The target was an isochorismatase family protein from Anaerococcus: MEREIGSFFIEGYNFNKKTYDNKDNTLLLVIDLQEKLMPAIYESDKIIKNSACLLKVFEMYGIKKIATEQYPKGLGQSVDEIKENLDDENIFSKTSFDAITDEVSSYLKENKITNVIITGAETHICVYQTVRRLLFEGYKVFVVEDAVSSFNEKQKSLGLKAMSDMGASLVNTEMLMFDLASDAKDENFKEISKMVKNLRK

The starting antibody Fv, numbered sequentially along each chain, was: VH: EVQLVQSGAEVKKPGASVKVSCKASGYNFSKYIMHWVRQAPGQGLEWIGYIFHIYRVKTYARKFQGRVTMTADTSTSTVYMELSSLRSEDTAVYYCARAGETFEGAFAYWGQGTLVTVSS VL: DVQVTQSPSSLSASVGDRVTITCRSSQSLKDRKGKNDLSWYLHKPGKAPQLLIYEASKRASGVPDRFSGSGSGTDFTLTISSLQPEDFATYYCQQNEYVDRTFGQGTKVEIK

Structure prediction before any mutation:
């Protein structure tokens, strides 16, 4: 098994830049970016923008993507920026904080997912519990730190530290975008670079 | 057993504010949305809004925007609804309500109601 | 905003009568799982409202068999098959699909 962050301790590591040779086993999971929740979330515009960007980039590379919604009848549907980048059948409702419901678990198994990339809210609640569950079940988990948040910075920071201590890899949006477009010869490199410039504005 | 117990009746003058409480018991208070509904004399049931405390989310019907504020006290498992700039039309019985776990969205549990009278 | 309209606004009936009340929503109340999120309540003066029907057609616990709900999407019906003395009350439909839990204006069922 290959690691995306250099560590030889846990498993064998191959430096042949095969990080995204596992694209078919990688999933972007967007947790609870919902209409009524987002006004209460620290840096909500930023994490929506970054999550939507990753959804578009993952589409360009054929990488699977799903979203969850907590109590959509109470917190609203996913915000338009997220919803417009997903098929409706790939948006799952839940009442649990942990996003790994029976439906999501079935999706992971049927699609032979081994690597999960996480965006969403709240970092210290639904994100944290989901990451804890995924790590316990043996998934490789990447948390996009500039695409997750909580109602304040302190709770976001605590959640990130806890998940990192449990073995999740903390990455940011640009790291993932350039891992995918890792060579200037990549056919999508020019478009990815434009998207990065737009995120930086 | 789920119970919702509201504060007692209030009499207020036009322009004042009223704060009605709803104490919850028998369930994990922070996991559920608390709704508020009223009925004025001769009128139907009217949804006012809700508070989803754990998410710090509050949603108010358009008619009440700017006049209603909902808060919660987790240490006492109590939700408050405050209505300001009272008018005679605000005379009503005010209810708190909660959905059941098997009745997603539907209000299975109701408080006993609080009569608020606004008169000059 | 989702609008919900009941018909009729009132009716007179005798014990034993079959009563039908309709409810229309300005938007579909079908959720992502195909459930119709429409509820019916009974309300008497001096008492809290009582849930009768949820998900358009399911009876709440303890609700007699004479109460039934039907409908899908935007059009729904509450039927009381044989009206009893305790059924003289005001009935409300409510949409539960959208965050702003809109009630219909009510249907008062009065003794003839």
């Amino acid at each position: 098994m290959e690691r995306e962050i250099g560590s030889f301790f846990i498993e064998g590591y191959n430096f042949n830049k095969k990080t995204y040779d596992n694209k078919d086993n990688t999933l972007l999971l967007v947790i609870d970016l919902q209409e009524k929740l987002m006004p209460a979330i620290y840096e909500s515009d930023k994490i929506i923008k970054n999550s939507a960007c990753l959804l578009k980039v993952f589409e360009m590379y054929g990488i699977k993507k799903i979203a969850t919604e907590q109590y959509p009848k109470g917190l609203g549907q996913s915000v338009d920026e997220i919803k417009e980048n997903l098929d409706d059948e790939n948006i799952f409702s839940k009442t649990s904080f942990d996003a790994i419901t029976d439906e999501v678990s079935s999706y992971l198994k049927e699609n032979k997912i081994t690597n999960v990339i996480i965006t969403g809210a709240e970092t210290h609640i639904c994100v944290y519990q989901t990451v804890r569950r995924l790590l316990f079940e043996g998934y490789k988990v990447f948390v996009v730190e500039d695409a997750v948040s909580s109602f304040n910075e302190k709770q976001k920071s605590l959640g990130l530290k806890a998940m990192s201590d449990m073995g999740a890899s903390l990455v940011n949006t640009e790291m993932l975008m350039f891992d995918l477009a890792s060579d200037a010869k990549d056919e999508n490199f020019k478009e990815i670079s434009k998207m990065v410039k737009n995120l930086r504005k | 057993e789920v119970q919702l117990v509201q504060s007692g009746a209030e009499v207020k003058k036009p322009g004042a504010s009223v704060k009605v409480s709803c104490k919850a018991s028998g369930y994990n208070f922070s996991k559920y949305i608390m709704h508020w509904v009223r009925q004025a004399p001769g009128q139907g049931l009217e949804w006012i809004g809700y508070i989803f405390h754990i998410y710090r989310v509050k949603t108010y019907a358009r008619k009440f925007q700017g006049r209603v504020t909902m808060t919660a006290d987790t240490s006492t498992s109590t939700v408050y609804m405050e209505l300001s700039s009272l008018r005679s039309e605000d005379t009503a019985v005010y209810y708190c309500a909660r959905a059941g776990e098997t009745f997603e969205g539907a209000f299975a549990y109701w408080g006993q109601g609080t009569l608020v009278t606004v008169s000059s | 905003d989702v609008q919900v309209t009941q018909s009729p606004s009132s009716l007179s009936a005798s014990v034993g009568d079959r009563v039908t009340i309709t409810c229309r929503s300005s938007q579909s109340l079908k959720d992502r799982k195909g459930k119709n999120d429409l509820s019916w309540y009974l309300h008497k003066p001096g008492k809290a409202p009582q849930l009768l029907i949820y998900e358009a057609s399911k009876r709440a616990s303890g609700v007699p068999d004479r109460f039934s709900g039907s409908g899908s999407g935007t059009d729904f019906t509450l039927t009381i098959s044989s009206l009893q003395p305790e059924d003289f009350a005001t009935y409300y439909c409510q949409q539960n699909e959208y965050v702003d839990r809109t009630f219909g204006q009510g249907t008062k069922v009065e003794i003839k």

Every structure described here, and every gain, loss or unchanged result, was a computational estimate rather than a measurement.

The first variant paired heavy Y32L with heavy Y55H, and predicted binding was about the same. Heavy Y55 had rested against target L37, Q70, L75 and F97. Histidine kept the L37 contact and hydrogen-bonded to target Q70 and E122, so polar bonds may have offset lost packing. Heavy position 32 had no stable contact before or after. The starting design remained the template for further mutations.

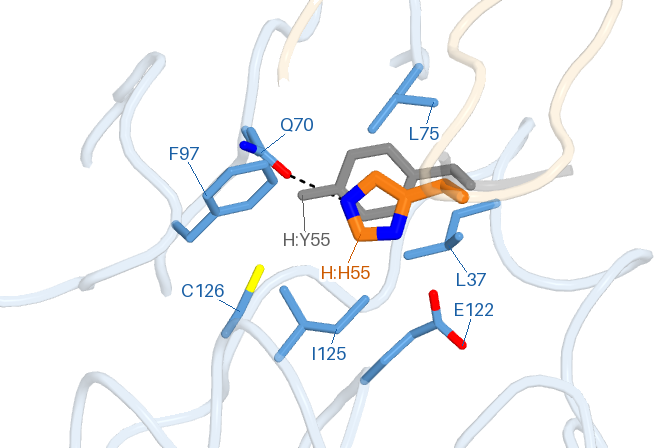
Heavy Y55H near target L37, Q70, L75, F97 and E122, with the old side chain gray, the new one orange and target residues blue. Only one of the repeated predictions is pictured each time, with dashes for its possible hydrogen bonds; the text counts only contacts that most of the models share.

Heavy R56V with light R101M gave a large predicted loss. Heavy R56 had lain against target F151, while light R101 had touched target K73 and hydrogen-bonded to its backbone. The variant could not be placed reliably on the target, so there were no new contacts to interpret, and neither mutation could be singled out.

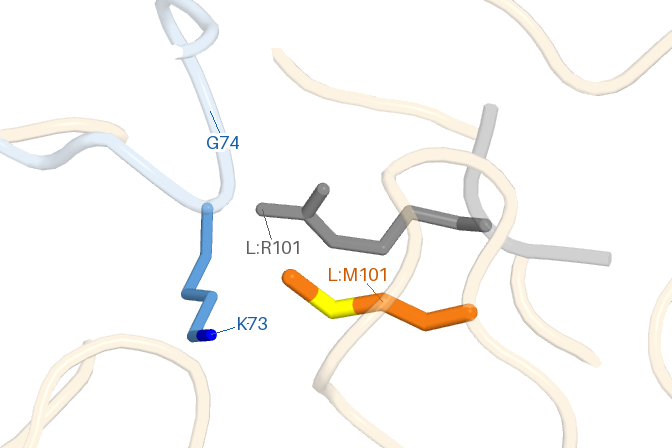
Light R101M beside target K73 and G74.

Heavy F103Y and light N96G together made the design more likely to bind, by the model. Their own contacts did not explain why: heavy position 103 still had no steady partner, and light position 96 still only grazed target K73. Elsewhere, heavy K31 gained a backbone hydrogen bond to target Y71 and contact with target F97, and heavy Y55 reached target I125, suggesting an indirect effect. This variant became the template.

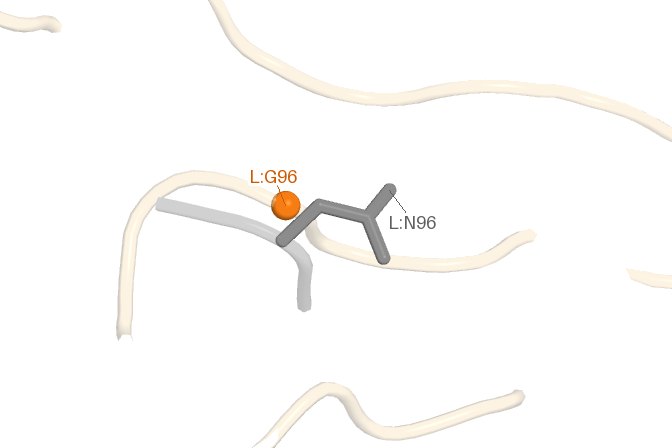
Light N96G, with no target residue close enough to draw.

With light E97V alone, predicted binding was weaker. The CDR-L3 glutamate had formed a salt bridge with target K73, whereas valine hardly reached that lysine and could not balance its charge. Losing this pairing was the likely cause, and a new salt bridge from light K33 to target E103 evidently did not compensate.

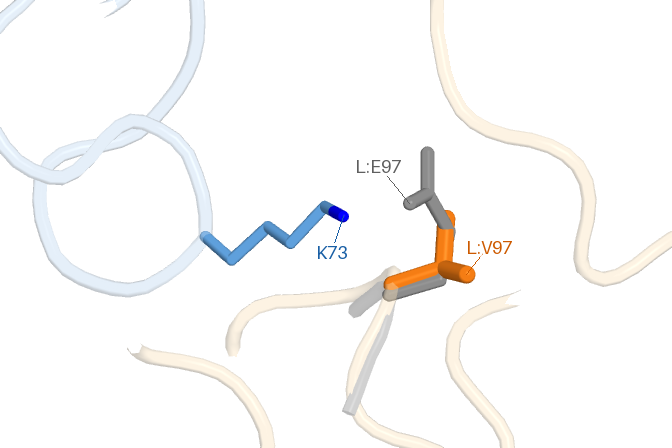
Light E97V next to target K73.

Combining heavy K31L and heavy E104T left predicted binding essentially unchanged. Leucine still met target F97, but the backbone hydrogen bond to target Y71 disappeared. In CDR-H3, heavy E104 had lain along target Y71, P72 and K73 and bonded to the K73 backbone; threonine touched only Y71. The lost contacts seemed dispensable or offset by small shifts elsewhere. Neither mutation was carried forward.

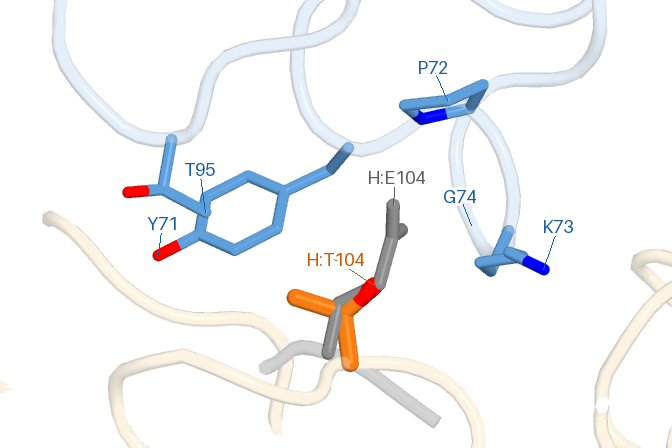
Heavy E104T with target Y71, P72, K73, G74 and T95.

The variant carrying heavy Y50F and heavy E104I was expected to be a weaker binder. In CDR-H2, phenylalanine stayed against target G74 but lacked the hydroxyl that had bonded to its backbone. Isoleucine touched target Y71 and K73 without glutamate's bond to the K73 backbone. Since the previous variant had tolerated losing that bond, the missing hydroxyl was the likelier cause, though it was not isolated.

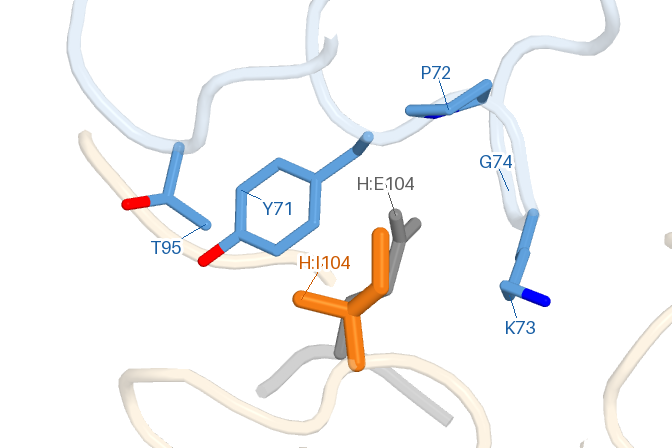
Heavy E104I alongside target Y71, P72, K73, G74 and T95.

Heavy K31M plus light R101D made predicted binding much weaker. Methionine behaved like the earlier leucine, keeping target F97 and losing the bond to target Y71. Aspartate gave up arginine's hydrogen bond to the target K73 backbone and found no lasting replacement. This pointed toward light position 101, where a short, negative side chain could not donate a hydrogen bond to a backbone carbonyl.

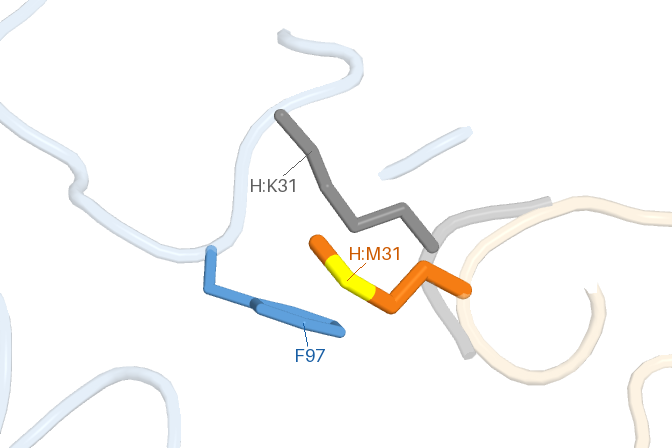
Heavy K31M beside target F97.

Light R101K, made alone, brought a predicted gain. Lysine preserved both the positive charge and the hydrogen bond to the target K73 backbone. Meanwhile, light K33 exchanged bonds to the backbone of target E89 and I91 for a salt bridge with target E103. The slimmer lysine may have fitted better, although its own contacts did not show why. The template now included light K101.

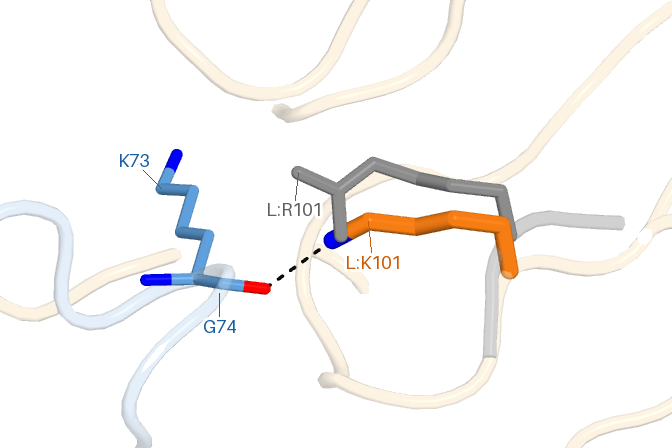
Light R101K near target K73 and G74.

Heavy R56K and heavy V57E, neighbours in CDR-H2, left the design far less likely to bind, by the model. Lysine kept the charge but lost arginine's contact with target F151, perhaps because it had no flat guanidinium group to lay against the ring. Glutamate retained valine's contacts with target K36 and L75 but not L37, and its charge probably suited those leucines poorly.

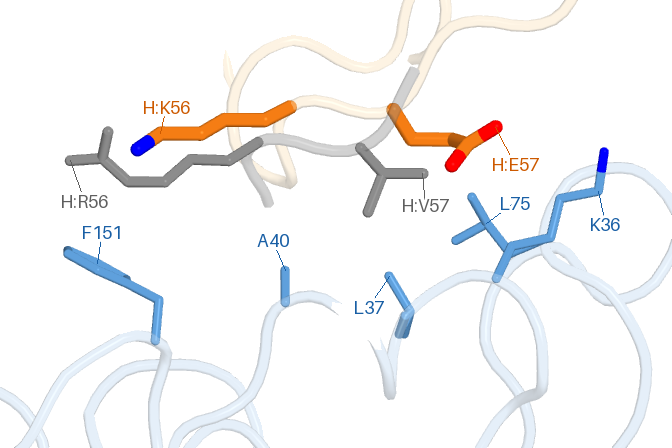
Heavy V57E and R56K among target K36, L37, A40, L75 and F151.

For heavy I54L with light E97L, the result was a predicted loss. At heavy position 54, leucine met target F97 and I125 just as isoleucine had, although neighbouring heavy Y55 lost both. At light position 97, leucine removed the salt bridge to target K73. This echoed light E97V and supported a need for the acid, without ruling out a cost from the heavy mutation.

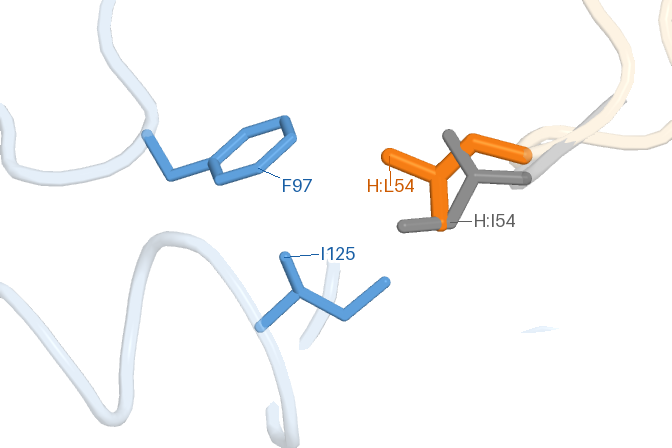
Heavy I54L with target F97 and I125.

When heavy R56S accompanied heavy V57M, predicted binding was weaker. Serine did not hold target F151, and methionine, like glutamate before it, touched target K36 and L75 but missed L37. Hydrophobicity alone therefore seemed insufficient to reproduce the fit of the compact, branched valine, though the effects of the two mutations could not be separated.

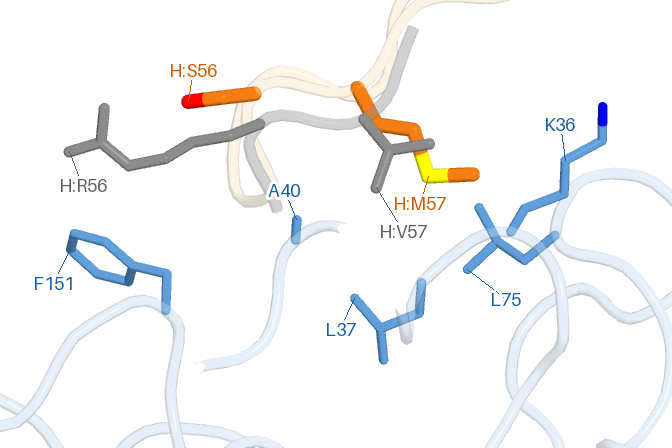
Heavy V57M and R56S near target K36, L37, A40, L75 and F151.

Heavy Y50R by itself was expected to give a weaker binder. Arginine still hydrogen-bonded to the target G74 backbone but no longer lay against that residue, the reverse of what phenylalanine had done. Glycine leaves its backbone open to a flat ring, and tyrosine probably suited this spot by supplying both ring and hydrogen bond.

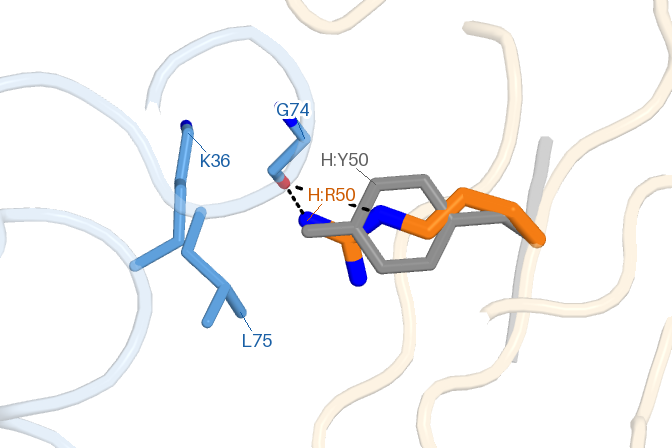
Heavy Y50R beside target K36, G74 and L75.

With heavy F52Y and heavy E104S, predicted binding was stronger. The new tyrosine kept target L75 but let go of target Y71. Serine replaced glutamate's broader contacts with a backbone hydrogen bond to target Y71, and neighbouring heavy Y103 settled against target Y71, P72 and K73. The smaller side chain may have made room for that ring, but neither mutation was tested alone. Both entered the template.

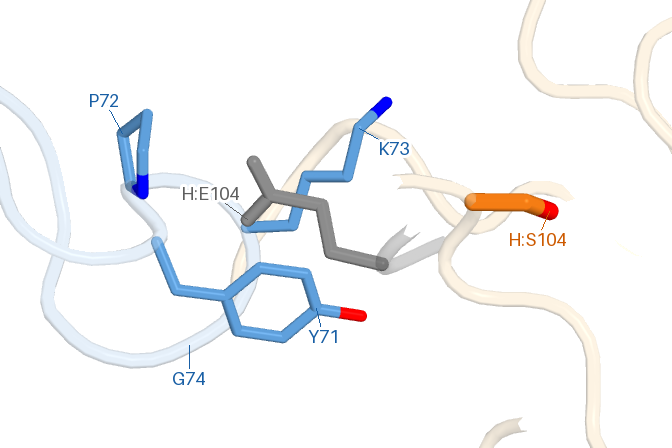
Heavy E104S with target Y71, P72, K73 and G74.

Pairing heavy Y50I with heavy Y52H produced a large predicted loss. Isoleucine touched target G74 but could not bond to its backbone, again consistent with a need for tyrosine. Histidine maintained contact with target L75. Elsewhere, heavy K31 and Y55 both lost target F97, and heavy Y55 picked up target D32, I125 and C126, suggesting a wider rearrangement.

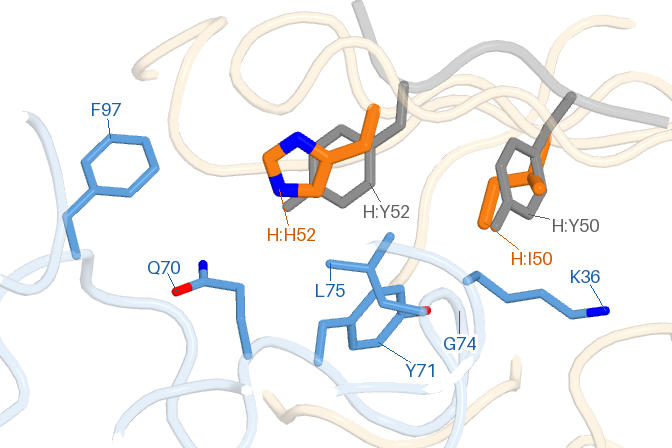
Heavy Y50I and Y52H among target Q70, Y71, G74, L75 and F97.

The single mutation light K101M made the design much less likely to bind, by the model. Methionine resembles lysine in size but lacks its charged amino group. It only brushed target K73, with no backbone hydrogen bond, and heavy Y103 also lost target P72 and K73. Taken with the arginine and aspartate results, this implied that light position 101 needed a positively charged hydrogen-bond donor.

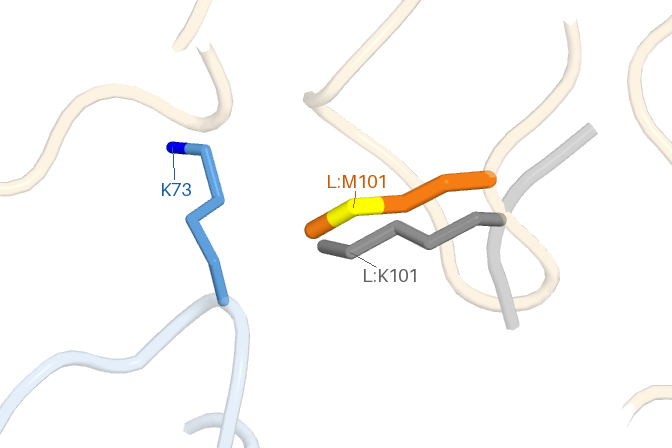
Light K101M next to target K73.

After heavy I33A, in CDR-H1, predicted binding was far weaker. Isoleucine had nestled against target Y71 and G74, whereas alanine held neither. Heavy K31 also lost target F97, and heavy Y103 lost target Y71 and P72. The isoleucine's bulk apparently both filled space at the interface and supported the surrounding contacts.

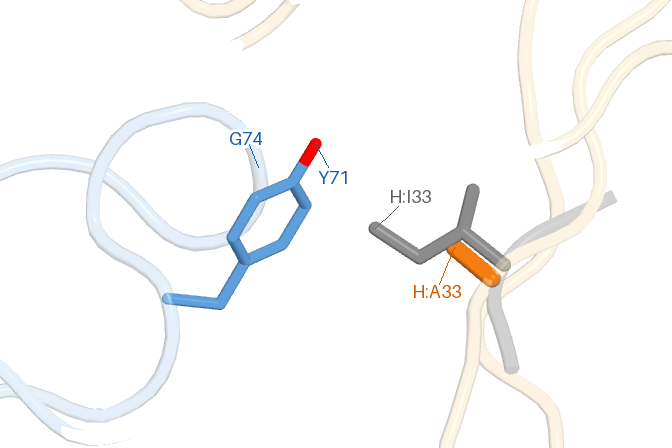
Heavy I33A near target Y71 and G74.

A variant with heavy R56W and light K33S was expected to be a much weaker binder. Tryptophan lost target F151 and merely skimmed target A40, so a large flat group was not enough to replace arginine's contact. In CDR-L1, serine lost lysine's salt bridge with target E103 and its hydrogen bond to the target S93 backbone. Either mutation could have been responsible, and the template was retained.

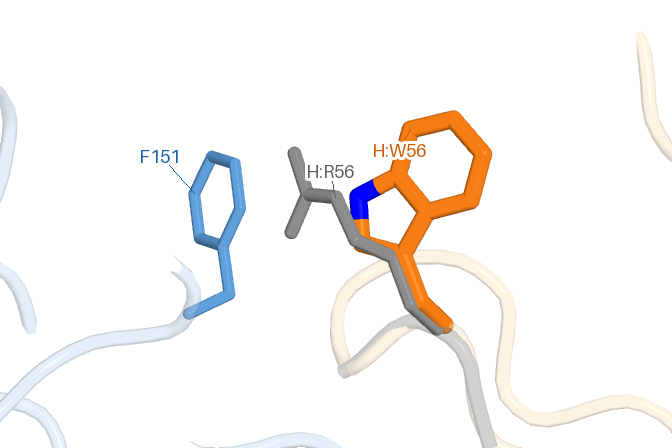
Heavy R56W beside target F151.

The best design overall carried heavy F52Y, F103Y and E104S with light N96G and R101K, and its predicted binding was far stronger than that of the starting antibody. Its sequence was: VH: EVQLVQSGAEVKKPGASVKVSCKASGYNFSKYIMHWVRQAPGQGLEWIGYIYHIYRVKTYARKFQGRVTMTADTSTSTVYMELSSLRSEDTAVYYCARAGETYSGAFAYWGQGTLVTVSS VL: DVQVTQSPSSLSASVGDRVTITCRSSQSLKDRKGKNDLSWYLHKPGKAPQLLIYEASKRASGVPDRFSGSGSGTDFTLTISSLQPEDFATYYCQQGEYVDKTFGQGTKVEIK

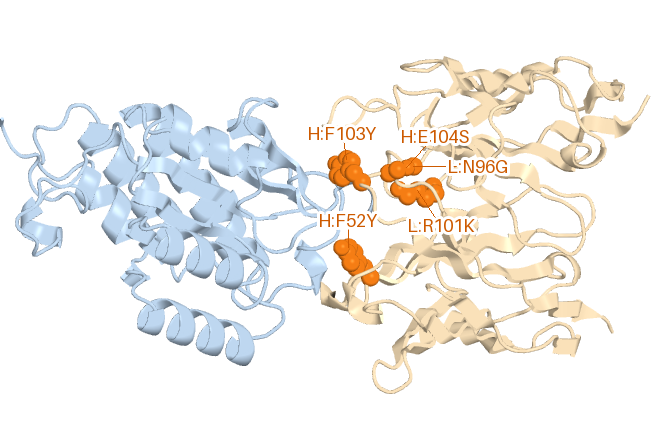
The final complex, with the target pale blue, the binder pale orange and side chains that differ from the start as orange spheres.

Overall, the predictions favored a binder that engaged both the charge and the backbone of target K73. Acidic light D31, D37 and E97 paired with its side chain, while a positive donor at light position 101, lysine in preference to arginine, bonded to its backbone. Basic light R32 and K33 added salt bridges to target E69 and E103, respectively.

On the heavy chain, the predictions favored hydrophobic bulk at I33 against target Y71 and G74, and tyrosine at position 50 to both cover and hydrogen-bond target G74. Heavy Y52, I54, Y55 and compact V57 covered the hydrophobic surface formed by target L37, L75, F97 and I125, while heavy R56 met target F151. Heavy Y103, beside a small S104, lay along target Y71 to K73. Support for these heavy residues, other than I33 and Y50, came only from contacts and paired mutations.

The changes to avoid, by the model, were hydrophobic replacements for light E97, a neutral or acidic residue at light position 101, shrinking heavy I33, giving up either the ring or the hydrogen bond of heavy Y50, and replacing heavy R56 and V57 together.